A minibinder against an MmgE/PrpD family protein

The surface covered by the binder is a patchwork of helix, strand and loop on an MmgE/PrpD family protein from Pseudomonadaceae, shown here as a sequence that may be one domain of it. It offers aromatic side chains, exposed backbone and several acidic groups. All structures and effects described here come from computation, not from experiment.

Target sequence: MQFDPNTAIVKAVELTTAHLTKPDMQLLQSLADQYAASSVPPTVMAHLYGAVIAIGALTVEAIKAAGCSSQLGAILDGCLRDGEVMYLAFDSTGPFVEGLEEFDW

Starting binder, 78 residues: DREVQFLLMNGLHPAKRKFRGQLSKADKQEVLQKGHDLFEQFREENGLDQMNEEEKKEAVAQRMIDIAREKVAELAAQ

Modelled complex:
Amino acid sequence: MQFDPNTAIVKAVELTTAHLTKPDMQLLQSLADQYAASSVPPTVMAHLYGAVIAIGALTVEAIKAAGCSSQLGAILDGCLRDGEVMYLAFDSTGPFVEGLEEFDW
Amino acid sequence: DREVQFLLMNGLHPAKRKFRGQLSKADKQEVLQKGHDLFEQFREENGLDQMNEEEKKEAVAQRMIDIAREKVAELAAQ
């Protein structure tokens, strides 16, 4: 029996970090650090060139409560409204999306 | 450290904008890796400690644009 990856695929959205403000990226890193220091399974995970967010109502609320930009809030809301997006990844090599503002840091 | 991380992430943004649509994700990863390597070499030799924050940002971004330009030219010659 060979492993068939289609048995365990989830939906993810990938965006460039250029769609985040510098405070947005700092906020995501701060949340990821808090999760890494806790016994709670992380829903915000940072890496060298970006961050991954496990989409859920509580996590979206936490990011907004931390003071995210209106654009990050709208992106999170869109992912949450989709209902099937499991992960939102921001990566410096990720794609631009037409209609989203681009920031310098 | 965090400063280096942000310089590299931000440095790739202008290069991606300048050459939008001309670089695959793998090409962008190559640009990022080469930019990281050059930044580390430059820092070890003399470098960025003598620059203010804006000078560092401009230098890193320009280096990544130069690397991306070379990659685009390479792809065009294939």

The binder's first helix lies along this surface, with F6, M9 and H13 against target W105. Its second helix reaches target Y49 and T93, and its third reaches target K22 and W105. Each step mutates the best design so far, initially the starting binder, and is compared with it.

Step 1 combines N to M at position 10, K to L at 25, K to E at 28 and H to L at 36. If these mutations are made, the binder is predicted to bind far worse. No reliable pose emerges, so the new contacts are unknown. Binder K25 had formed a salt bridge with target E14, and binder N10 and K28 had hydrogen bonded to the backbone of target W105 and T93, respectively. Losing these polar links may matter, but no single mutation can be blamed.

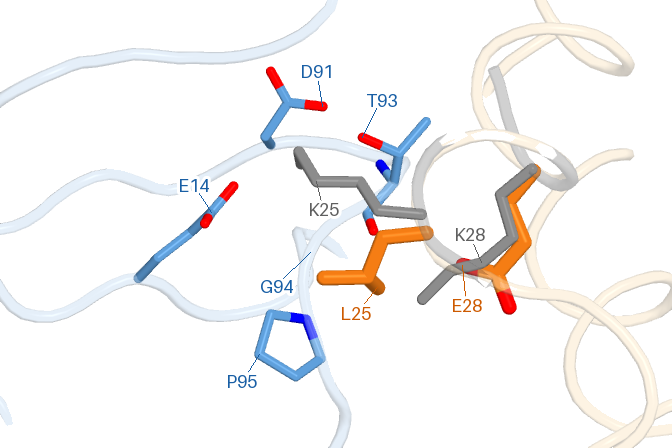
K to L at position 25 and K to E at 28 near target E14 and T93, with old side chains gray, new ones orange and target residues blue. Only one of the repeated predictions is pictured each time, with dashes for its possible hydrogen bonds; the text follows the consensus of the predictions, so the two can differ.

Step 2 changes Q to M at position 5. This variant is predicted to engage the target less strongly, and it cannot be placed with confidence. The glutamine hydrogen bonds to target Q29 and to the backbone of target H47 and L48. Methionine is similar in length but lacks the amide, which suggests that this site values a polar tip.

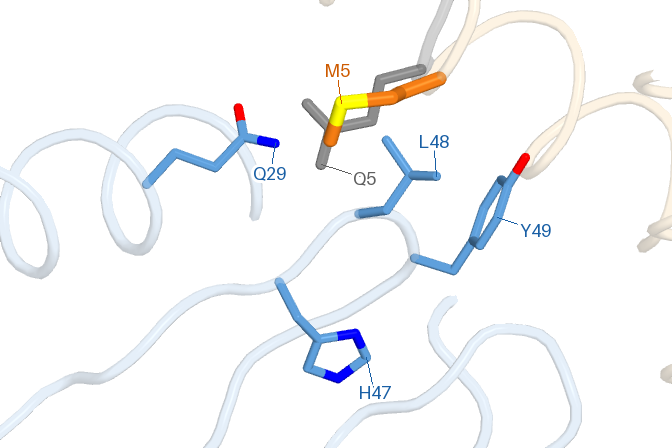
Q to M at position 5, with target Q29, H47, L48 and Y49.

Step 3 brings L to H at position 12, P to V at 14, K to R at 16 and E to D at 40. Introducing them is predicted to raise binding. Binder H12 lies against target S92 and T93 as leucine did, and adds a hydrogen bond to S92. Binder R16 keeps the lysine's hydrogen bonds to target T16 and the backbone of S92 and G94. Positions 14 and 40 make no lasting contact, though removing a proline could steady the first helix. The credit cannot be divided, and all four mutations are carried forward.

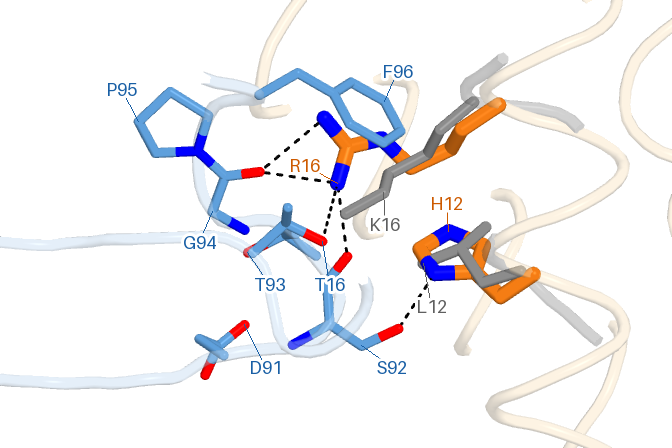
K to R at position 16 and L to H at 12, with target T16, S92, T93, G94 and F96.

Step 4 tries H to I at position 12, H to N at 13, R to K at 16 and K to L at 28. With these, the binder is expected to bind far worse. Isoleucine gives up the hydrogen bond to target S92. Asparagine at 13 bonds to target T16 and T17, but loses the histidine's contact with W105 and its bond to the A18 backbone. Binder K16 keeps the arginine's hydrogen bonds and L28 still touches target T93, so the lost histidines are plausible, though unproven, causes.

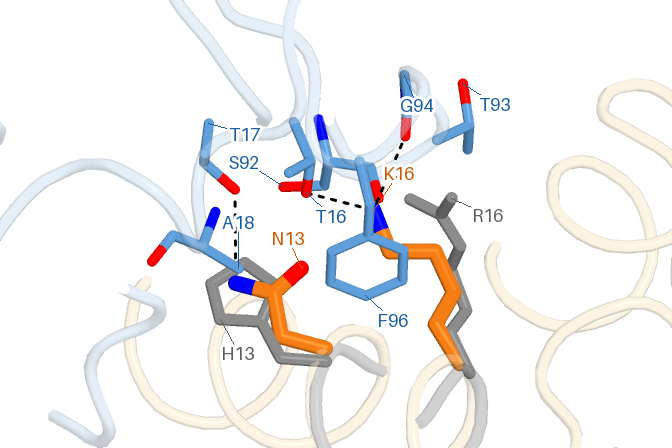
R to K at position 16 and H to N at 13, with target T16, T17, A18, S92 and F96.

Step 5 makes R to H at position 17, K to I at 25, H to F at 36 and K to R at 57. The variant is predicted to engage the target far less strongly, and its placement is uncertain. The original residues touched target F96, E14, Y49 and W105, respectively, so much of the interface is altered at once. As in step 1, the salt bridge from binder K25 is among the things removed.

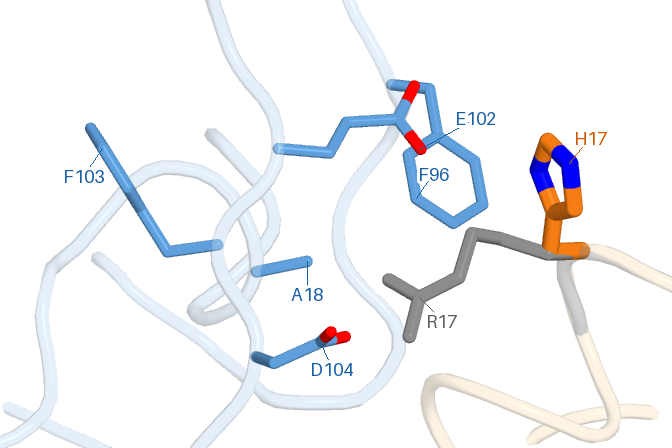
R to H at position 17, with the variant laid onto the earlier design's pose, near target F96, E102 and D104.

Step 6 takes R to H at position 17 alone. Introducing it is predicted to lower binding. The arginine rests against target F96, whereas histidine leaves that ring and hydrogen bonds to target E102. A long, positive side chain probably suits this aromatic and acidic corner better. The loss is smaller than in step 5, implying that the other mutations there also cost something.

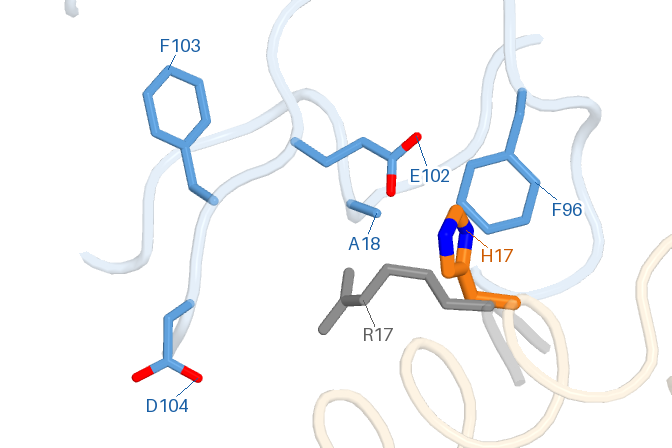
R to H at position 17, with target F96, E102, F103 and D104.

Step 7 changes H to R at position 13. If this mutation is made, the binder is predicted to bind about equally well. Arginine stays against target A18 and W105, trading hydrogen bonds with T17 and the A18 backbone for one with the F103 backbone. Binder R17 gains a salt bridge to target E102 but leaves F96, and binder N10 no longer leans on target W105. Gains and losses seem to cancel, and the histidine stays.

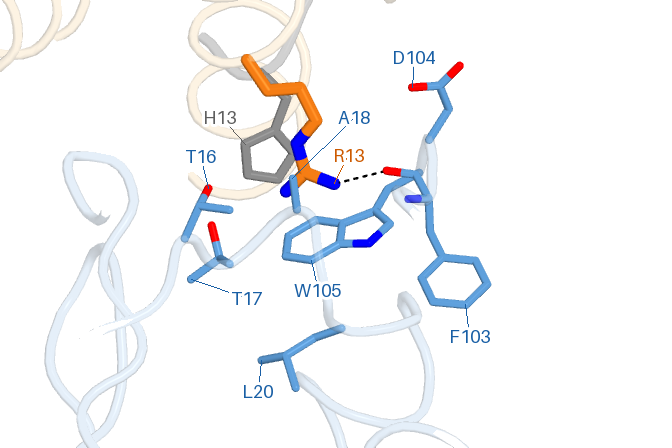
H to R at position 13, with target T17, A18, F103 and W105.

Step 8 changes K to A at position 28. The alanine variant is predicted to engage the target far more strongly. The lysine pressed against target T93, which alanine only grazes, and binder R16 now gains a hydrogen bond to the T93 backbone. One reading is that a long side chain here crowds the target loop, and trimming it lets the arginine settle in. This becomes the best design so far.

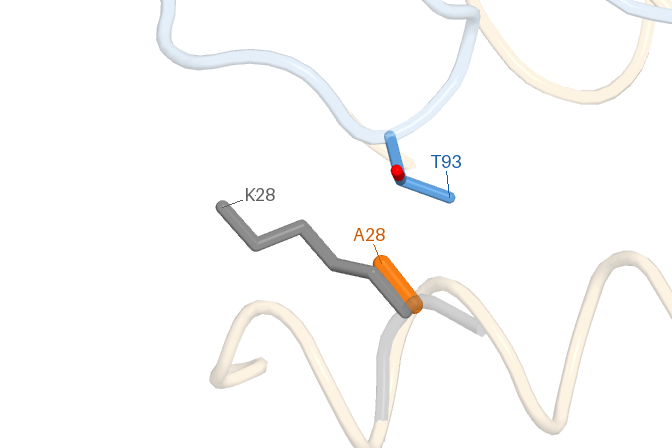
K to A at position 28, with target T93.

Step 9 changes H to W at position 13. Introducing it is predicted to lower binding sharply. Tryptophan keeps the contacts with target T17, A18 and W105 but not the bond to the A18 backbone. Binder R17 gains a salt bridge to target E102, while binder R2 loses its own to target D33 and binder N10 eases off target W105. The large, rigid ring may fit poorly enough to disturb the helix some distance away.

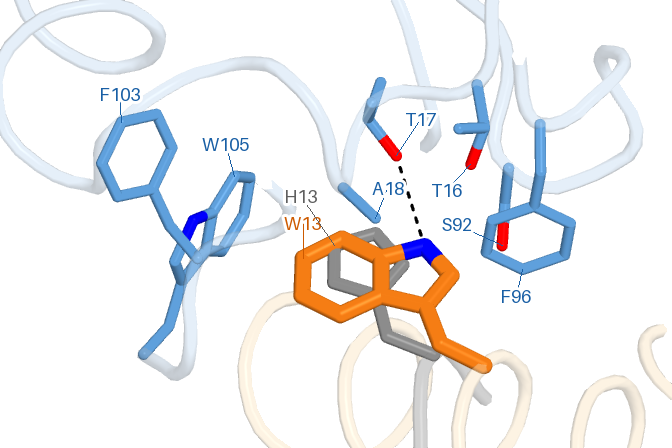
H to W at position 13, with target T17, A18, F96 and W105.

Step 10 changes R to Q at position 16. If it is made, the binder is expected to bind worse. Arginine hydrogen bonds to the backbone of target S92, T93 and G94. Glutamine still touches target F96, but of those bonds keeps only the one to S92. The loop's carbonyls appear to favor a long, positively charged donor, which both lysine and arginine provide.

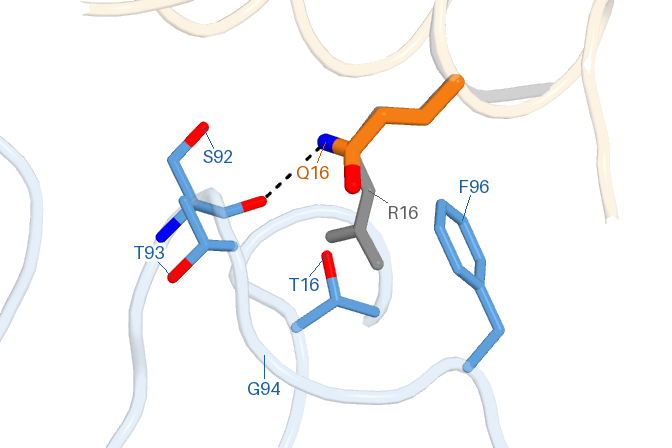
R to Q at position 16, with target S92, T93, G94 and F96.

Step 11 combines Q to A at position 5, F to M at 6, N to R at 10 and H to N at 13. This variant is predicted to engage the target less strongly. Alanine loses the bond to the target L48 backbone, methionine loses touch with target Q26, and asparagine again misses target W105. Binder R10 forms a salt bridge with target D104, but binder K57 loses its own to that residue, so the new pairing may merely replace an old one.

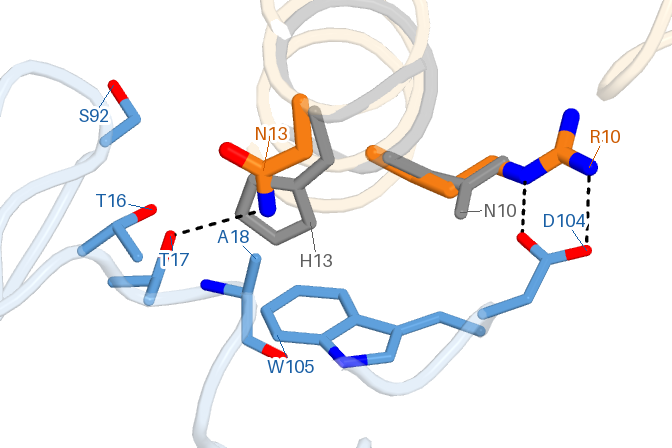
H to N at position 13 and N to R at 10, with target T17, A18, D104 and W105.

Step 12 makes R to D at position 2, Q to N at 5, K to M at 25 and Q to E at 29. Introducing them is predicted to lower binding. The salt bridges to target D33 and E14 both disappear, with binder D2 making no lasting contact and M25 resting on target P95. Binder N5 loses the bond to the target L48 backbone, while E29 still meets target T93. Making the binder more negative probably suits this acidic target poorly.

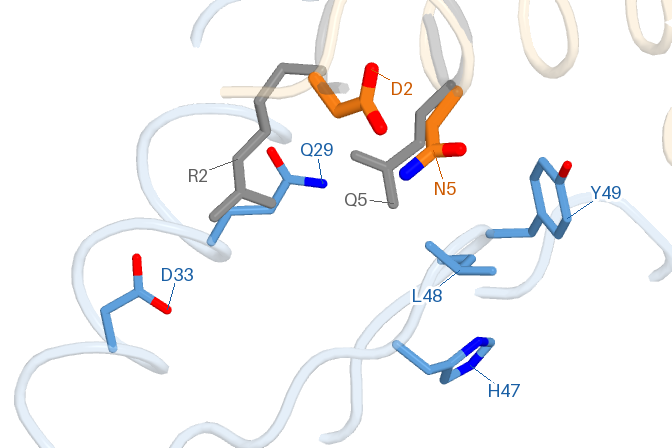
Q to N at position 5 and R to D at 2, with target Q29, D33 and L48.

Step 13 tries R to Q at position 2, R to S at 16, R to Q at 17 and K to E at 25. With these mutations, the binder is predicted to bind far worse. The model finds no dependable arrangement. Every mutation removes a positive side chain, from beside target D33, the S92 to G94 loop, F96 and E14, respectively. Glutamate at 25 could also repel target E14, although the effects cannot be separated.

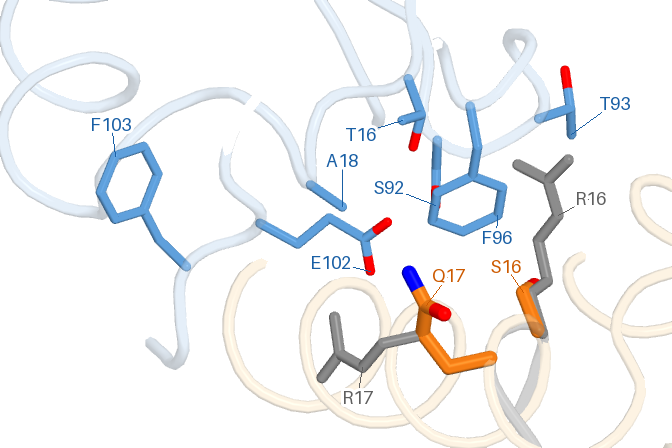
R to S at position 16 and R to Q at 17, with the variant laid onto the earlier design's pose, near target S92, T93, F96 and E102.

Step 14 brings M to F at position 9, R to Q at 20, Q to K at 29 and H to L at 36. The variant is predicted to engage the target far less strongly. The binder moves on the surface, and F9 touches target L48 and S92 as well as Y49 and W105. Binder K29 stays against target T93, but Q20 loses the salt bridge to target E102 and L36 loses the hydrogen bond to target Y49. The wider contact of phenylalanine does not rescue the combination.

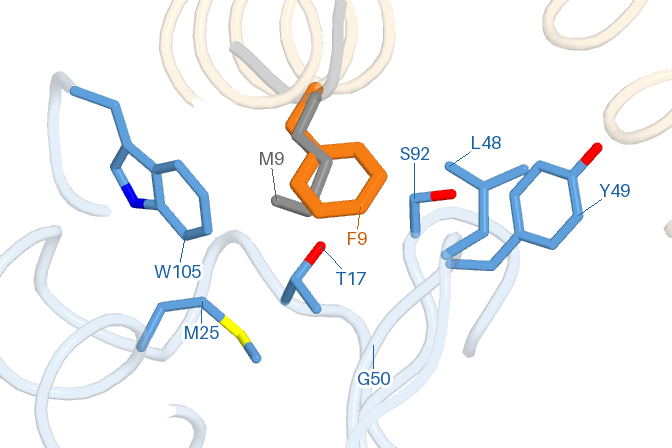
M to F at position 9, with target L48, Y49, S92 and W105.

Step 15 changes N to F at position 10. Introducing it is predicted to leave binding about intact. Phenylalanine lies against target W105 without the asparagine's backbone hydrogen bond, and binder K57 loses its salt bridge to target D104 and its close fit against W105. Aromatic contact may make up the difference. The asparagine is kept.

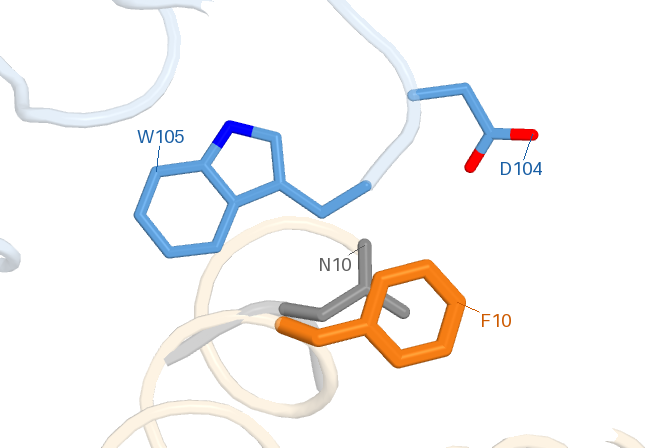
N to F at position 10, with target D104 and W105.

Step 16 returns to H to R at position 13, now with alanine at 28. If it is made here, the binder is predicted to bind worse. Arginine bonds to target T17 and the F103 backbone instead of T17 and the A18 backbone. Binder R17 gains salt bridges to target E102 and D104, while binder K57 loses its link to D104. These contacts do not readily explain the decline, but comparison with step 7 suggests that a mutation's effect depends on the rest of the design.

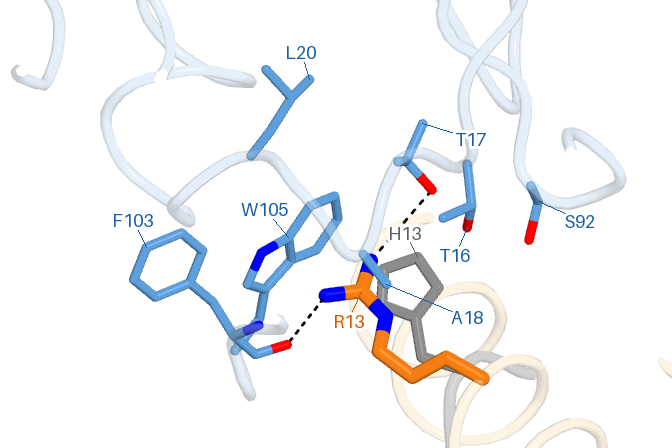
H to R at position 13, with target T17, A18, F103 and W105.

Step 17 combines R to S at position 2, Q to D at 5, F to L at 6 and R to A at 16. This variant is predicted to engage the target far less strongly. The salt bridge to target D33 and the bond to the L48 backbone go, and leucine no longer reaches target K22. Alanine still touches target F96 but cannot bond to the S92 to G94 loop. The shorter side chains probably loosen the first helix at both ends.

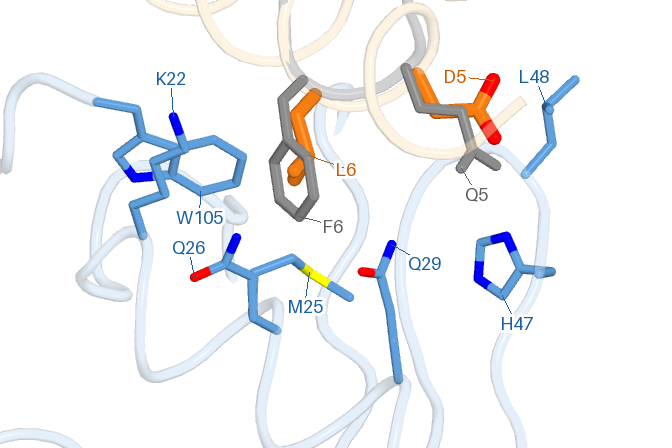
F to L at position 6 and Q to D at 5, with target K22, M25, Q26, L48 and W105.

Step 18 changes R to I at position 20. Introducing it is predicted to lower binding greatly. The arginine reaches from a binder loop to form a salt bridge with target E102. Isoleucine makes no lasting contact and the binder shifts position, suggesting that this charge pair helps fix its orientation.

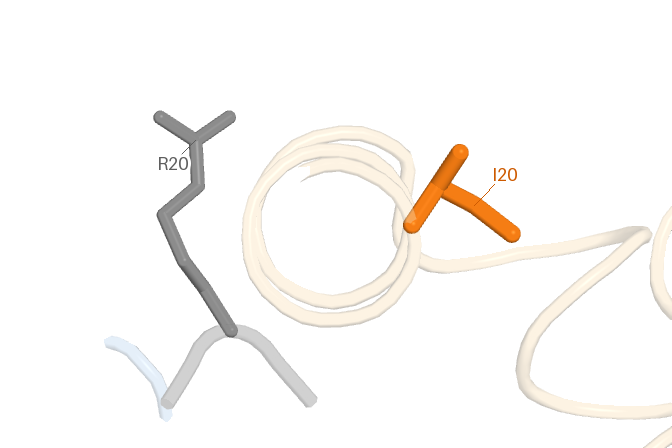
R to I at position 20, with the old binder laid onto the new pose and no target residue close enough to be drawn.

The best design overall is that of step 8, with L to H at position 12, P to V at 14, K to R at 16, K to A at 28 and E to D at 40. It is predicted to bind far better than the starting binder, and its interface is modelled with confidence.

Final binder: DREVQFLLMNGHHVARRKFRGQLSKADAQEVLQKGHDLFDQFREENGLDQMNEEEKKEAVAQRMIDIAREKVAELAAQ

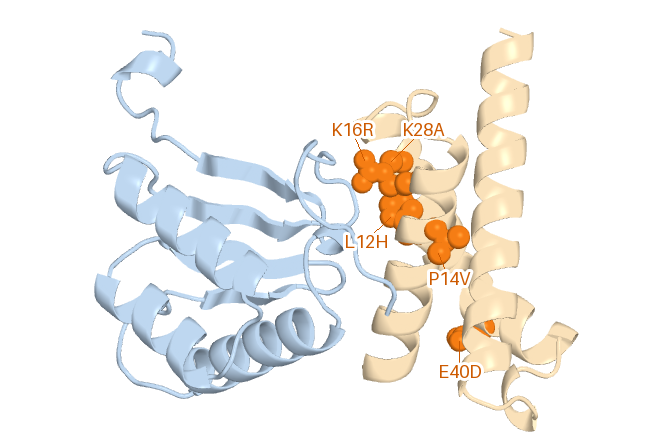
The whole final complex, with the target pale blue, the binder pale orange and the side chains that differ from the start as orange spheres.

For this target, the predictions favor a helix that lays nonpolar side chains, binder F6, L8 and M9, across target M25, Y49 and W105, with hydrogen bonding groups around them. Single mutations support glutamine at binder position 5 for the target L48 backbone, and histidine at 13 between target T17, A18 and W105. They also support arginine at 16 for the S92 to G94 backbone, at 17 against F96 and at 20 for E102. Position 28 does best small, while position 10 accepts asparagine or phenylalanine.

Binder R2 and K25, paired with target D33 and E14, and binder H12 and H36, bonded to target S92 and Y49, also look worth keeping, though they were only changed in groups. The predictions argue against stripping positive charge from the binder's contact face, shortening the side chains that reach target backbone, placing tryptophan at position 13 and crowding target T93 from position 28.